Editing an antibody against a bacterial transcriptional regulator

The target, a bacterial transcriptional regulator: MPHRKVTAIIRSDALEKVESRLQEFGVRGISVSRVKGYGEYANFYARDWLTSHARIEIFTAAEHAEQIVAAIIDAAHVGQAGDGIVAILPVEKLYRIRSRAEAFAGEI

The starting antibody Fv: VH: QVQLVQSGAEVRKPGASVKVSCKASGDTSGTYLLSWVRQAPGQGLEWMGSIYPPVGTAAYAQKFQGRVTITADESTSTAYMELSSLRSEDTAIYYCARFLLKLQKFDSWGKGTLVTVSS VL: DIQMTQSPSTLSASIGDRVTITCRASEGIDNNLAWYQQKPGKAPKLLIYKASNLESGAPSRFSGSGSGTDFTLTISSLQPDDFATYYCQQKYGMYITFGGGTKLEIK

Predicted complex (target, then binder):
């Protein structure tokens, strides 16, 4: 499978630094959405236990995924509960809507 | 300012491997990639790959994928490049160089390591 | 991969000449281009980064211009120390690519 999806959930206050770091590494496009959720066992005690986070989604070539994960981890890390998570998912097929065709591995 | 000190010249036979080291000293602060760039005699500069030392992940030029391994040891501020299945056309000077991500530039270069591959 | 086409491959010039070297990228790289000088037996030395920023300590006779795909290194008045090989370099995506080089020789 020539493509991967990198998906991350990070603190909202880390988003600008992560975006800048990804651009510096050469990541050309990302999708960002605002999400609410919980993690880390202690958050169940708070009245507003759902916390605001940012979700980042990146489609990329398989050979780039690990370095993109590294960029996200390093930029978002503060060493505290709620720093977030990042995953690499396989992508069976990837299409570009503009060209109406399947994407090449290096095209993204 | 950072200084990049490379290991000494190497001679190898075809089919062997070589491992070159690069030790960073001085101001190692900042966000950077440590890169390996080679230059065959009379030829141009050719990027082989880079490592992001904080996490230890590397990216490689397609030409070298499968033959080159770049690693880093943060405890010694040393990066390594290992090139396997050597051929005579791998005879070159191998530079390590620091690529500053924010400014998008190679701001420091090692002096180079000559690797000679001869039968 | 983004390819860098550097021209000319060899350039002969006299001291005092205005010299222009070009690089063309196979796709847009914004201003993510640097220029290096290399003398025989030496590591490359940075001259220009982000297309037009003169590196600290580089002579002011060097300048860079361009964006997108077409880039130019200019030496306003060639000096004896400027006879060397010059390389452009891009990093727009995850890969790094150098131009083929321009050898600047005395005429």
């Amino acid at each position: 499978m020539p493509h991967r999806k990198v998906t991350a959930i990070i603190r909202s206050d880390a988003l600008e630094k992560v975006e800048s770091r990804l651009q510096e590494f050469g990541v050309r496009g990302i999708s960002v959405s605002r999400v609410k959720g919980y993690g880390e066992y202690a958050n169940f005690y708070a009245r507003d236990w759902l916390t605001s986070h940012a979700r980042i989604e990146i489609f990329t070539a398989a050979e780039h995924a690990e370095q993109i994960v590294a960029a996200i981890i390093d930029a978002a890390h503060v060493g505290q509960a709620g720093d977030g998570i990042v995953a690499i998912l396989p992508v069976e097929k990837l299409y570009r809507i503009r060209s109406r065709a399947e994407a090449f591995a290096g095209e993204i | 300012q950072v200084q990049l000190v490379q290991s000494g010249a190497e001679v190898r036979k075809p089919g062997a491997s070589v491992k070159v080291s690069c030790k960073a000293s001085g101001d190692t602060s900042g966000t950077y990639l440590l890169s390996w760039v080679r230059q065959a005699p009379g030829q141009g500069l050719e990027w082989m790959g880079s490592i992001y030392p904080p996490v230890g992940t590397a990216a490689y030029a397609q030409k070298f994928q499968g033959r080159v391994t770049i690693t880093a040891d943060e405890s010694t501020s040393t990066a390594y490049m290992e090139l396997s299945s050597l051929r005579s056309e791998d005879t070159a000077i191998y530079y390590c160089a620091r690529f500053l991500l924010k400014l998008q530039k190679f701001d420091s270069w090692g002096k180079g390591t000559l690797v000679t591959v001869s039968s | 991969d983004i390819q860098m086409t550097q021209s000319p491959s060899t350039l002969s010039a006299s001291i005092g000449d205005r010299v222009t070297i070009t690089c063309r990228a196979s796709e847009g790289i914004d201003n993510n281009l640097a220029w290096y000088q290399q003398k025989p037996g030496k590591a490359p030395k940075l001259l220009i980064y982000k297309a037009s920023n003169l590196e600290s300590g580089a002579p002011s006779r060097f300048s860079g211009s361009g964006s997108g795909t077409d880039f130019t290194l200019t030496i306003s008045s060639l000096q004896p120390d400027d006879f060397a090989t010059y390389y452009c370099q891009q990093k727009y995506g995850m890969y790094i690519t150098f131009g083929g080089g321009t050898k600047l020789e005395i005429k």

The site comprised Arg21, Glu24 and Phe25 on a target helix, the loop from Gly26 to Arg28, and a helical stretch from His64 to Asp74. Antibody residues are marked heavy or light and numbered sequentially along each chain; unmarked residues are the target's. All structures and outcomes were computed, not measured in a laboratory. Each round was compared with the parent sequence, the best design up to that point.

The first round put methionine in place of light Tyr95, and the variant was a predicted equal of its parent. Hydrogen bonds to Glu63 and His64 disappeared while packing on His64 survived, suggesting that those bonds contributed little. The edit was not kept.

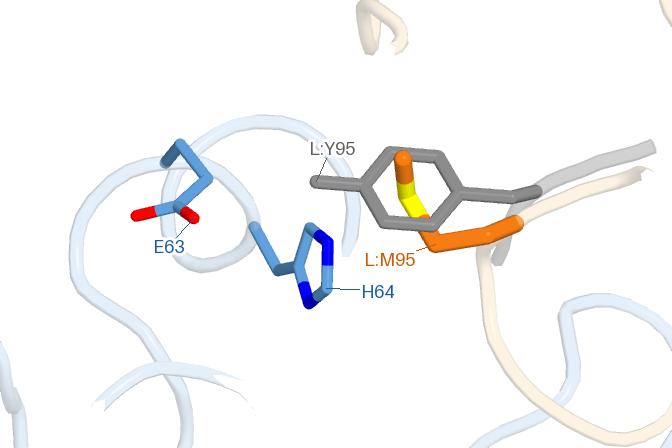
Methionine (orange) in place of light Tyr95 (gray), with the target's Glu63 and His64 (blue). Throughout, dashed lines are the polar contacts of just the one model drawn; the text follows the consensus of the predictions, so the two can differ.

Round two put tyrosine in place of heavy Thr31, isoleucine of heavy Leu33, lysine of heavy Leu101 and leucine of light Met94. Modelling suggested far poorer binding, with no reliable pose. Thr31 of the heavy chain had touched Arg21 and the other three had surrounded Phe25, but no single edit could be blamed.

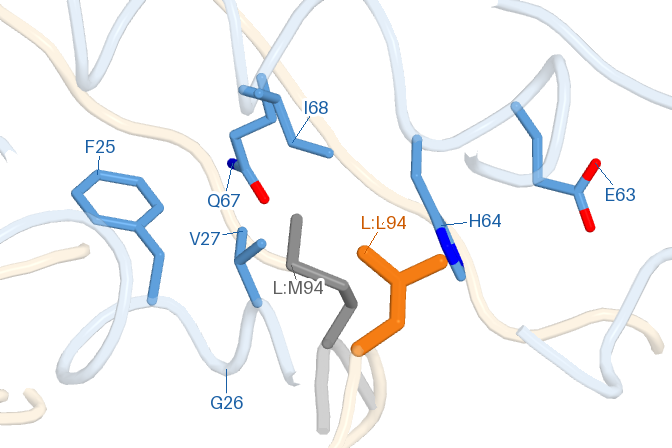
Leucine in place of light Met94, overlaid on the earlier pose near Phe25, His64 and Gln67.

Phenylalanine in place of heavy Val55 came out far worse in prediction, and its placement was uncertain. Valine had rested on Ala70, where the helix face perhaps left too little room for a ring.

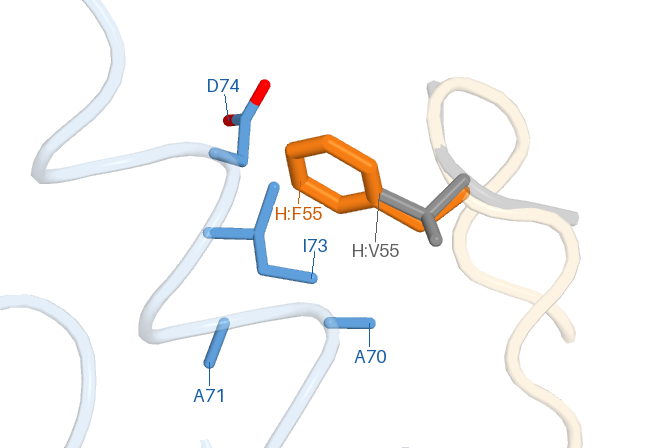
Phenylalanine in place of heavy Val55, overlaid on the earlier pose near Ala70 and Asp74.

With serine in place of heavy Tyr52, the target was expected to be held far more weakly, and no dependable pose emerged. Tyrosine had hydrogen-bonded to Arg21 and Asp74 while packing on Phe25 and Asp74. Serine kept a hydroxyl but presumably lacked the reach and surface for these tasks.

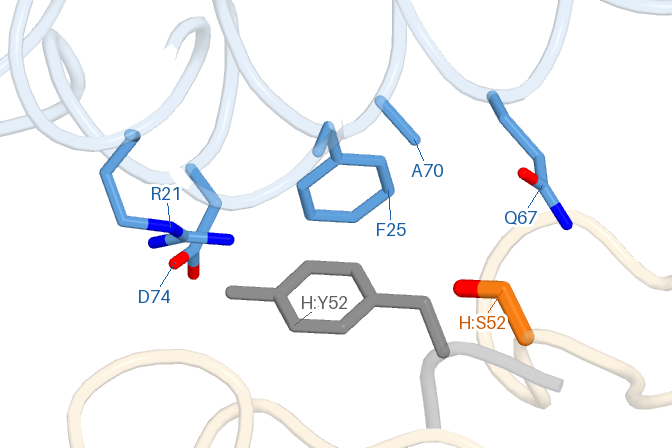
Serine in place of heavy Tyr52, with Arg21, Phe25 and Asp74.

Round five put arginine in place of heavy Lys102, threonine of light Gly93, tyrosine of light Met94 and asparagine of light Tyr95. The set was highly unfavorable for predicted binding. It altered a salt-bridge partner of Glu24 and the loop covering Phe25 and His64, but without a credible pose the cause stayed open.

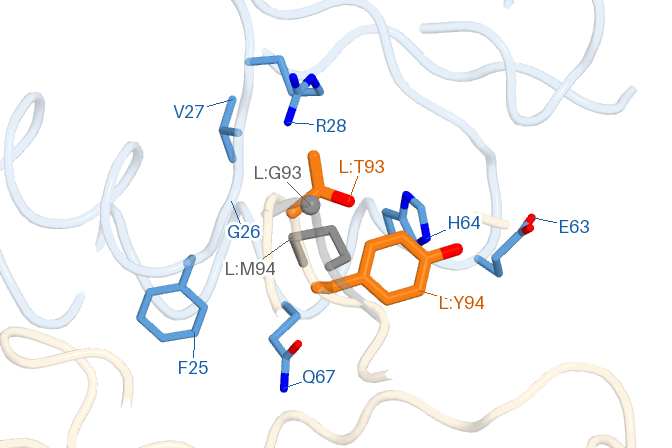
Tyrosine and threonine in place of light Met94 and Gly93, overlaid on the earlier pose near Phe25, Gly26 and His64.

The variant with serine in place of heavy Ala59 was a stronger predicted binder and became the parent sequence. Alanine had only grazed Gln67, whereas serine hydrogen-bonded to it. In this pose the small polar partner apparently outweighed the loss of a bond between light Tyr95 and His64.

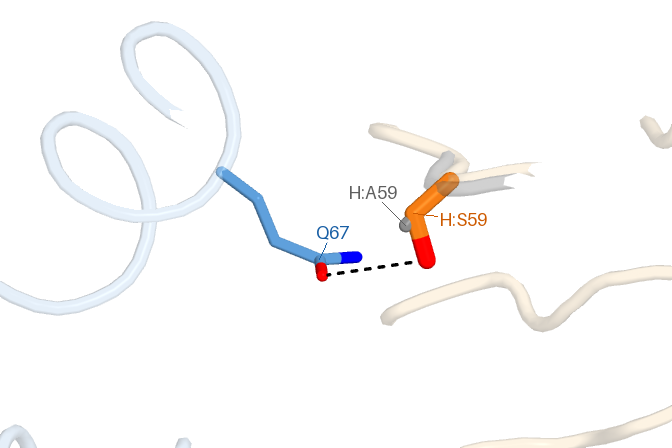
Serine in place of heavy Ala59, beside Gln67.

Round seven put serine in place of heavy Thr31, isoleucine of heavy Val55, tyrosine of heavy Thr57 and leucine of light Gly93. The calculation suggested poorer binding. Serine bonded to Arg21, isoleucine reached Asp74, and leucine made only glancing contacts. Tyrosine spread over Glu66, Gln67 and Ala70 but lost threonine's backbone hydrogen bond to Gln67, one possible cost.

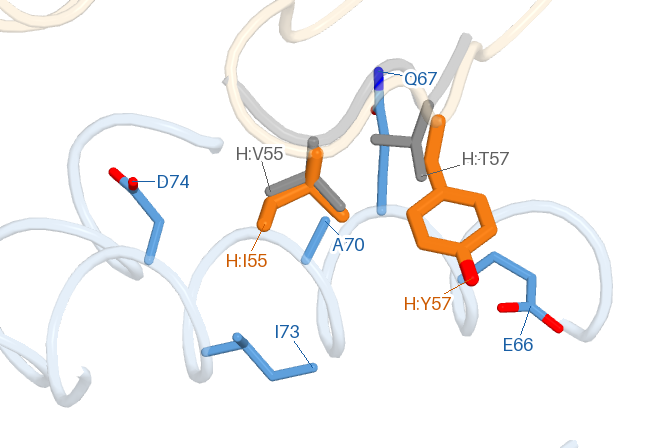
Tyrosine and isoleucine in place of heavy Thr57 and Val55, with Glu66, Gln67, Ala70 and Asp74.

Round eight put isoleucine in place of heavy Val55, tyrosine of heavy Ser59, and histidine of both heavy Leu101 and light Asn32. Against the parent, the prediction was far worse, with no trustworthy pose. Crowding at Gln67 and a polar ring against Phe25 were plausible but untested explanations.

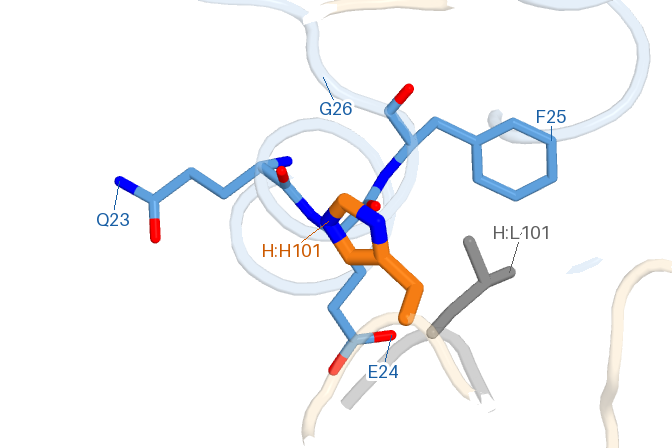
Histidine in place of heavy Leu101, overlaid on the earlier pose near Glu24 and Phe25.

Round nine put aspartate in place of heavy Val55, asparagine of heavy Ser59, proline of light Tyr92 and phenylalanine of light Met94. Had these been adopted, the modelled hold would have weakened. Asparagine bonded to His64 and Gln67, and phenylalanine reached Val27 and Ile68. However, proline gave up a backbone hydrogen bond to Arg28, and heavy Tyr52 lost its bonds to Arg21 and Asp74, losses that may have outweighed the gains.

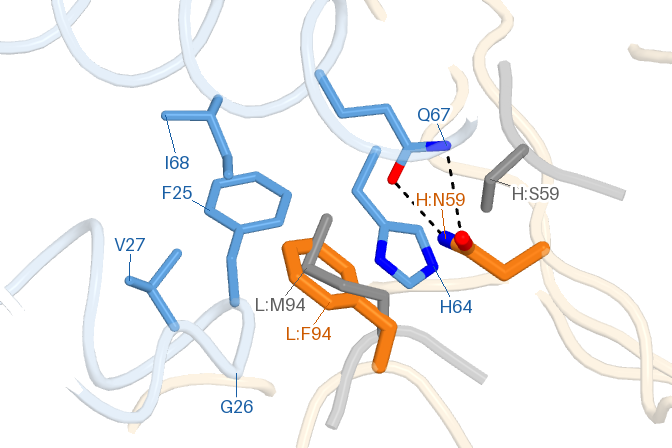
Phenylalanine in place of light Met94 and asparagine in place of heavy Ser59, with Phe25, His64, Gln67 and Ile68.

Phenylalanine in place of light Tyr92 was neutral for predicted binding and was not kept. Both the packing and the backbone hydrogen bond to Arg28 persisted, so the hydroxyl seemed dispensable.

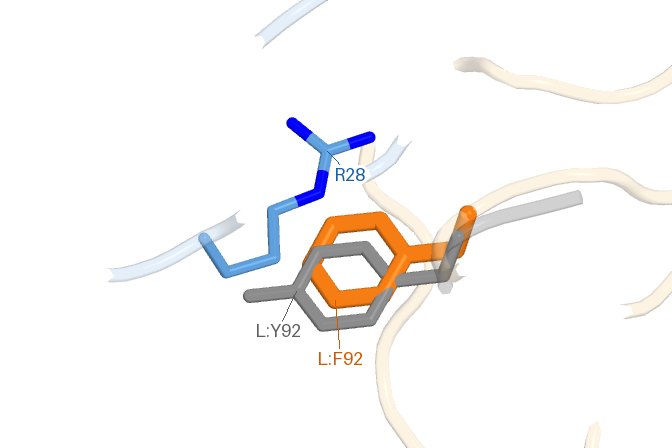
Phenylalanine in place of light Tyr92, beside Arg28.

Round eleven put serine in place of heavy Val55, asparagine of heavy Thr57, leucine of heavy Ala58 and glutamine of light Asn32. This variant was a weaker predicted binder. Asparagine and leucine made hydrogen bonds with Gln67, and glutamine still only skimmed Arg28. Neither serine nor asparagine kept the packing on Ala70, suggesting that polar contacts did not replace that nonpolar cover.

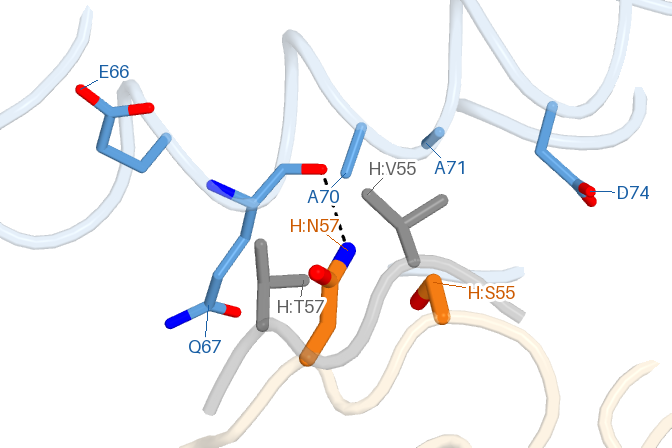
Asparagine and serine in place of heavy Thr57 and Val55, with Gln67 and Ala70.

Round twelve put glycine in place of heavy Ser59, phenylalanine of both heavy Leu101 and light Tyr92, and isoleucine of light Tyr95. Modelling pointed to much poorer binding and gave no secure pose. The light-chain phenylalanine had been harmless alone, so suspicion fell on the others, at positions facing Gln67, Phe25 and His64.

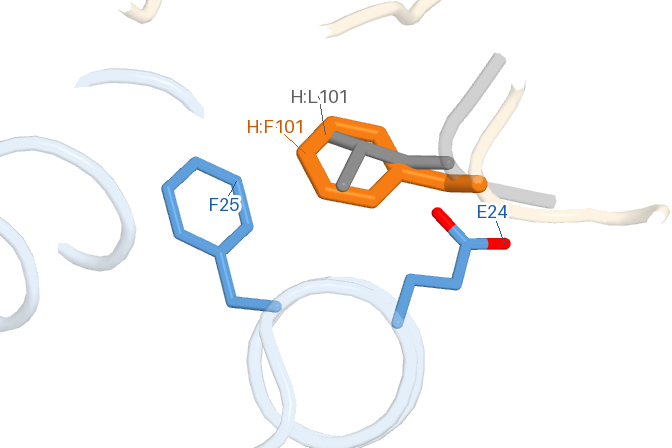
Phenylalanine in place of heavy Leu101, with Glu24 and Phe25.

Serine in place of heavy Tyr52, together with leucine in place of heavy Gln104, was computed to be far worse than the parent. Serine touched Phe25 but bonded to neither Arg21 nor Asp74, and leucine lost glutamine's hydrogen bond to the Glu24 backbone. Round four suggested that removing the tyrosine was damaging enough by itself.

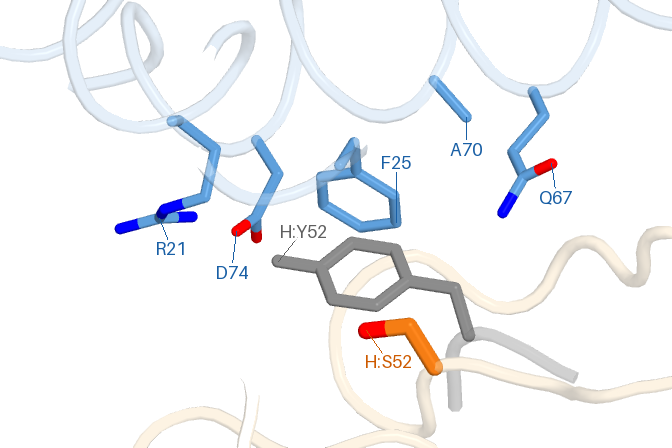
Serine in place of heavy Tyr52, with Arg21, Phe25, Ala70 and Asp74.

With proline in place of heavy Leu101, a looser hold on the target was predicted. Proline still packed on Glu24 and Phe25, but heavy Lys102 lost its salt bridge to Glu24 and light Met94 left Phe25. The constrained backbone may have disturbed its neighbors.

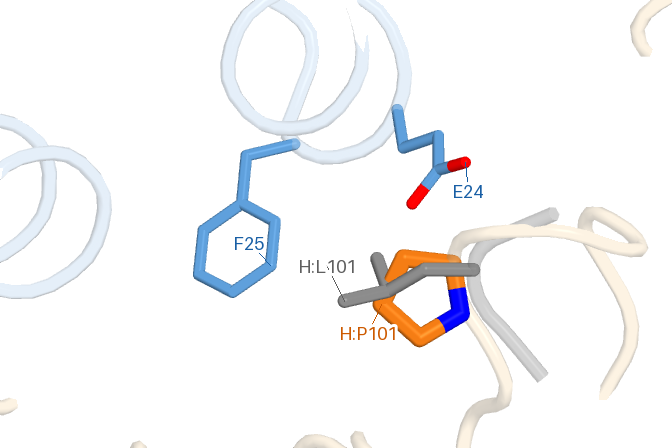
Proline in place of heavy Leu101, with Glu24 and Phe25.

Lysine in place of light Gly93 was neutral for modelled binding, and the parent stood. The long side chain brushed Arg28, Glu107 and Ile108 without forming a salt bridge, so it was apparently accommodated but little used.

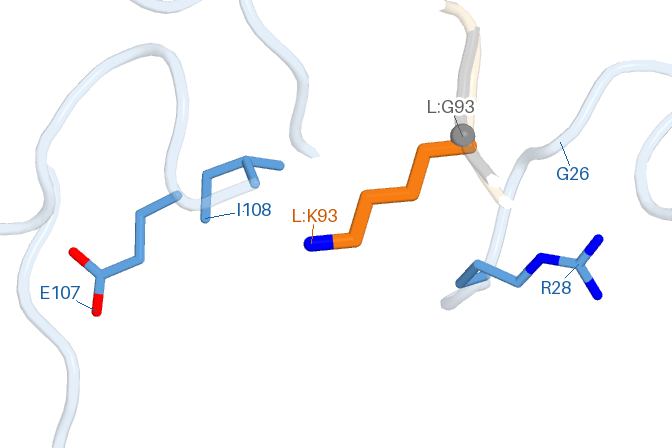
Lysine in place of light Gly93, with Gly26, Arg28, Glu107 and Ile108.

Round sixteen put asparagine in place of heavy Pro54, phenylalanine of light Tyr92, leucine of light Gly93 and methionine of light Tyr95. The variant was a stronger predicted binder and became the parent sequence. The pose shifted. Asparagine hydrogen-bonded to Asp74, which proline had scarcely reached. Leucine packed on Phe25, His64 and Gln67, and its backbone bonded to that of Phe25. Phenylalanine moved from Arg28 to Gly26 and His64, while methionine retained only slight contact.

The salt bridge from heavy Lys102 to Glu24 and the backbone bond from heavy Thr57 to Gln67 were lost, so neither seemed essential in this pose. No edit could take sole credit: phenylalanine and methionine had each been neutral alone, and the same leucine had hardly engaged the target in round seven.

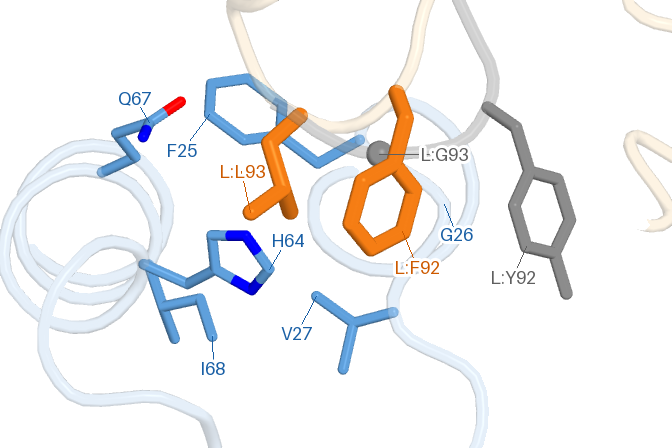
Leucine and phenylalanine in place of light Gly93 and Tyr92, with the old binder overlaid on the new pose near Phe25, Gly26, His64 and Gln67.

Round seventeen put lysine in place of heavy Tyr52, phenylalanine of both heavy Leu101 and light Leu93, and glutamine of light Lys91. The calculation suggested far poorer binding and left the pose unresolved. Three of the replaced residues had packed on Phe25 and the fourth had bonded to the Glu24 backbone, so the edits probably disrupted the center of the interface.

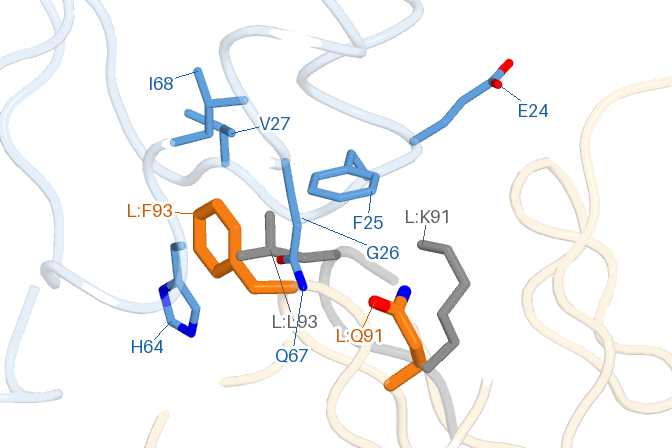
Phenylalanine and glutamine in place of light Leu93 and Lys91, with Glu24, Phe25 and His64.

Round eighteen put isoleucine in place of heavy Leu34 and alanine in place of heavy Ser59. The prediction was better than for the parent, and both were kept. Since the pose shift, serine had merely packed on Gln67, which alanine did too. Heavy position 34 had no steady target contact before or after, so the contacts did not explain the gain.

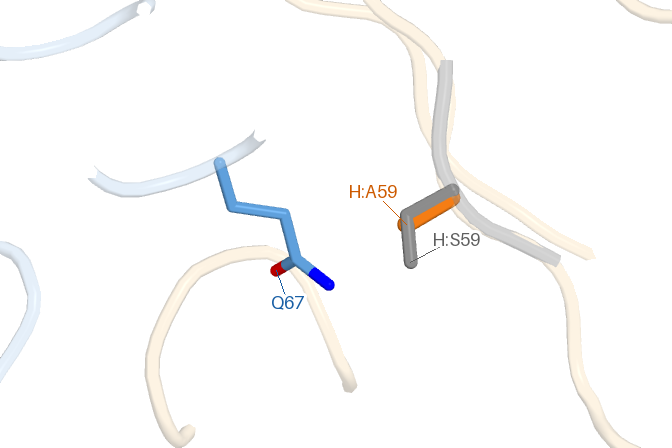
Alanine in place of heavy Ser59, beside Gln67.

This design was the best overall, with a confidently modelled interface and far better predicted binding than the start. It carried heavy Ile34 and Asn54 and light Phe92, Leu93 and Met95.

The final sequence: VH: QVQLVQSGAEVRKPGASVKVSCKASGDTSGTYLISWVRQAPGQGLEWMGSIYPNVGTAAYAQKFQGRVTITADESTSTAYMELSSLRSEDTAIYYCARFLLKLQKFDSWGKGTLVTVSS VL: DIQMTQSPSTLSASIGDRVTITCRASEGIDNNLAWYQQKPGKAPKLLIYKASNLESGAPSRFSGSGSGTDFTLTISSLQPDDFATYYCQQKFLMMITFGGGTKLEIK

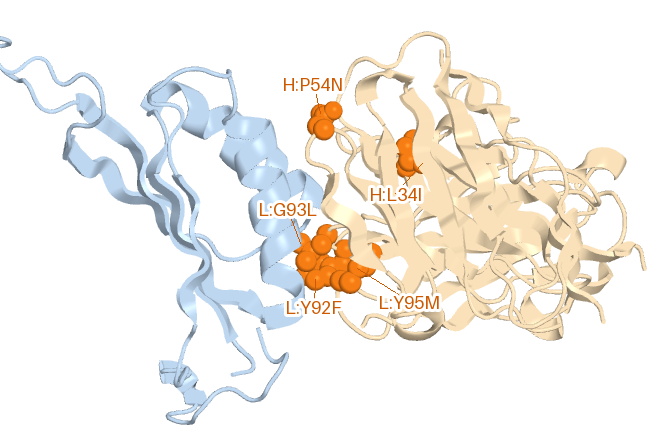
The final complex, with the target pale blue, the binder pale orange and the side chains changed from the start as orange spheres.

The predictions favored a nonpolar enclosure for Phe25, formed by heavy Tyr52 and Leu101 and light Leu93 and Met94, with light Phe92 alongside on Gly26 and His64. Heavy Tyr52 had the clearest support, its ring packing while it bonded to Arg21 and Asp74. Around this core they favored polar partners: heavy Thr31 for Arg21, heavy Asn54 for Asp74, heavy Gln104 and light Lys91 for the backbone around Glu24, and light Asp30 for a salt bridge with Arg28. Compact side chains suited heavy positions 55 and 57 over Ala70, and heavy position 59 beside Gln67, where the value of a hydroxyl seemed to depend on the pose.

They disfavored shrinking heavy Tyr52 to serine, a bulky phenylalanine at heavy position 55, and proline at heavy position 101, where every other replacement, though tried only in combination, also fared badly. Extra contacts at the rim were no dependable gain, especially when those around Phe25, Ala70 and Asp74 were given up.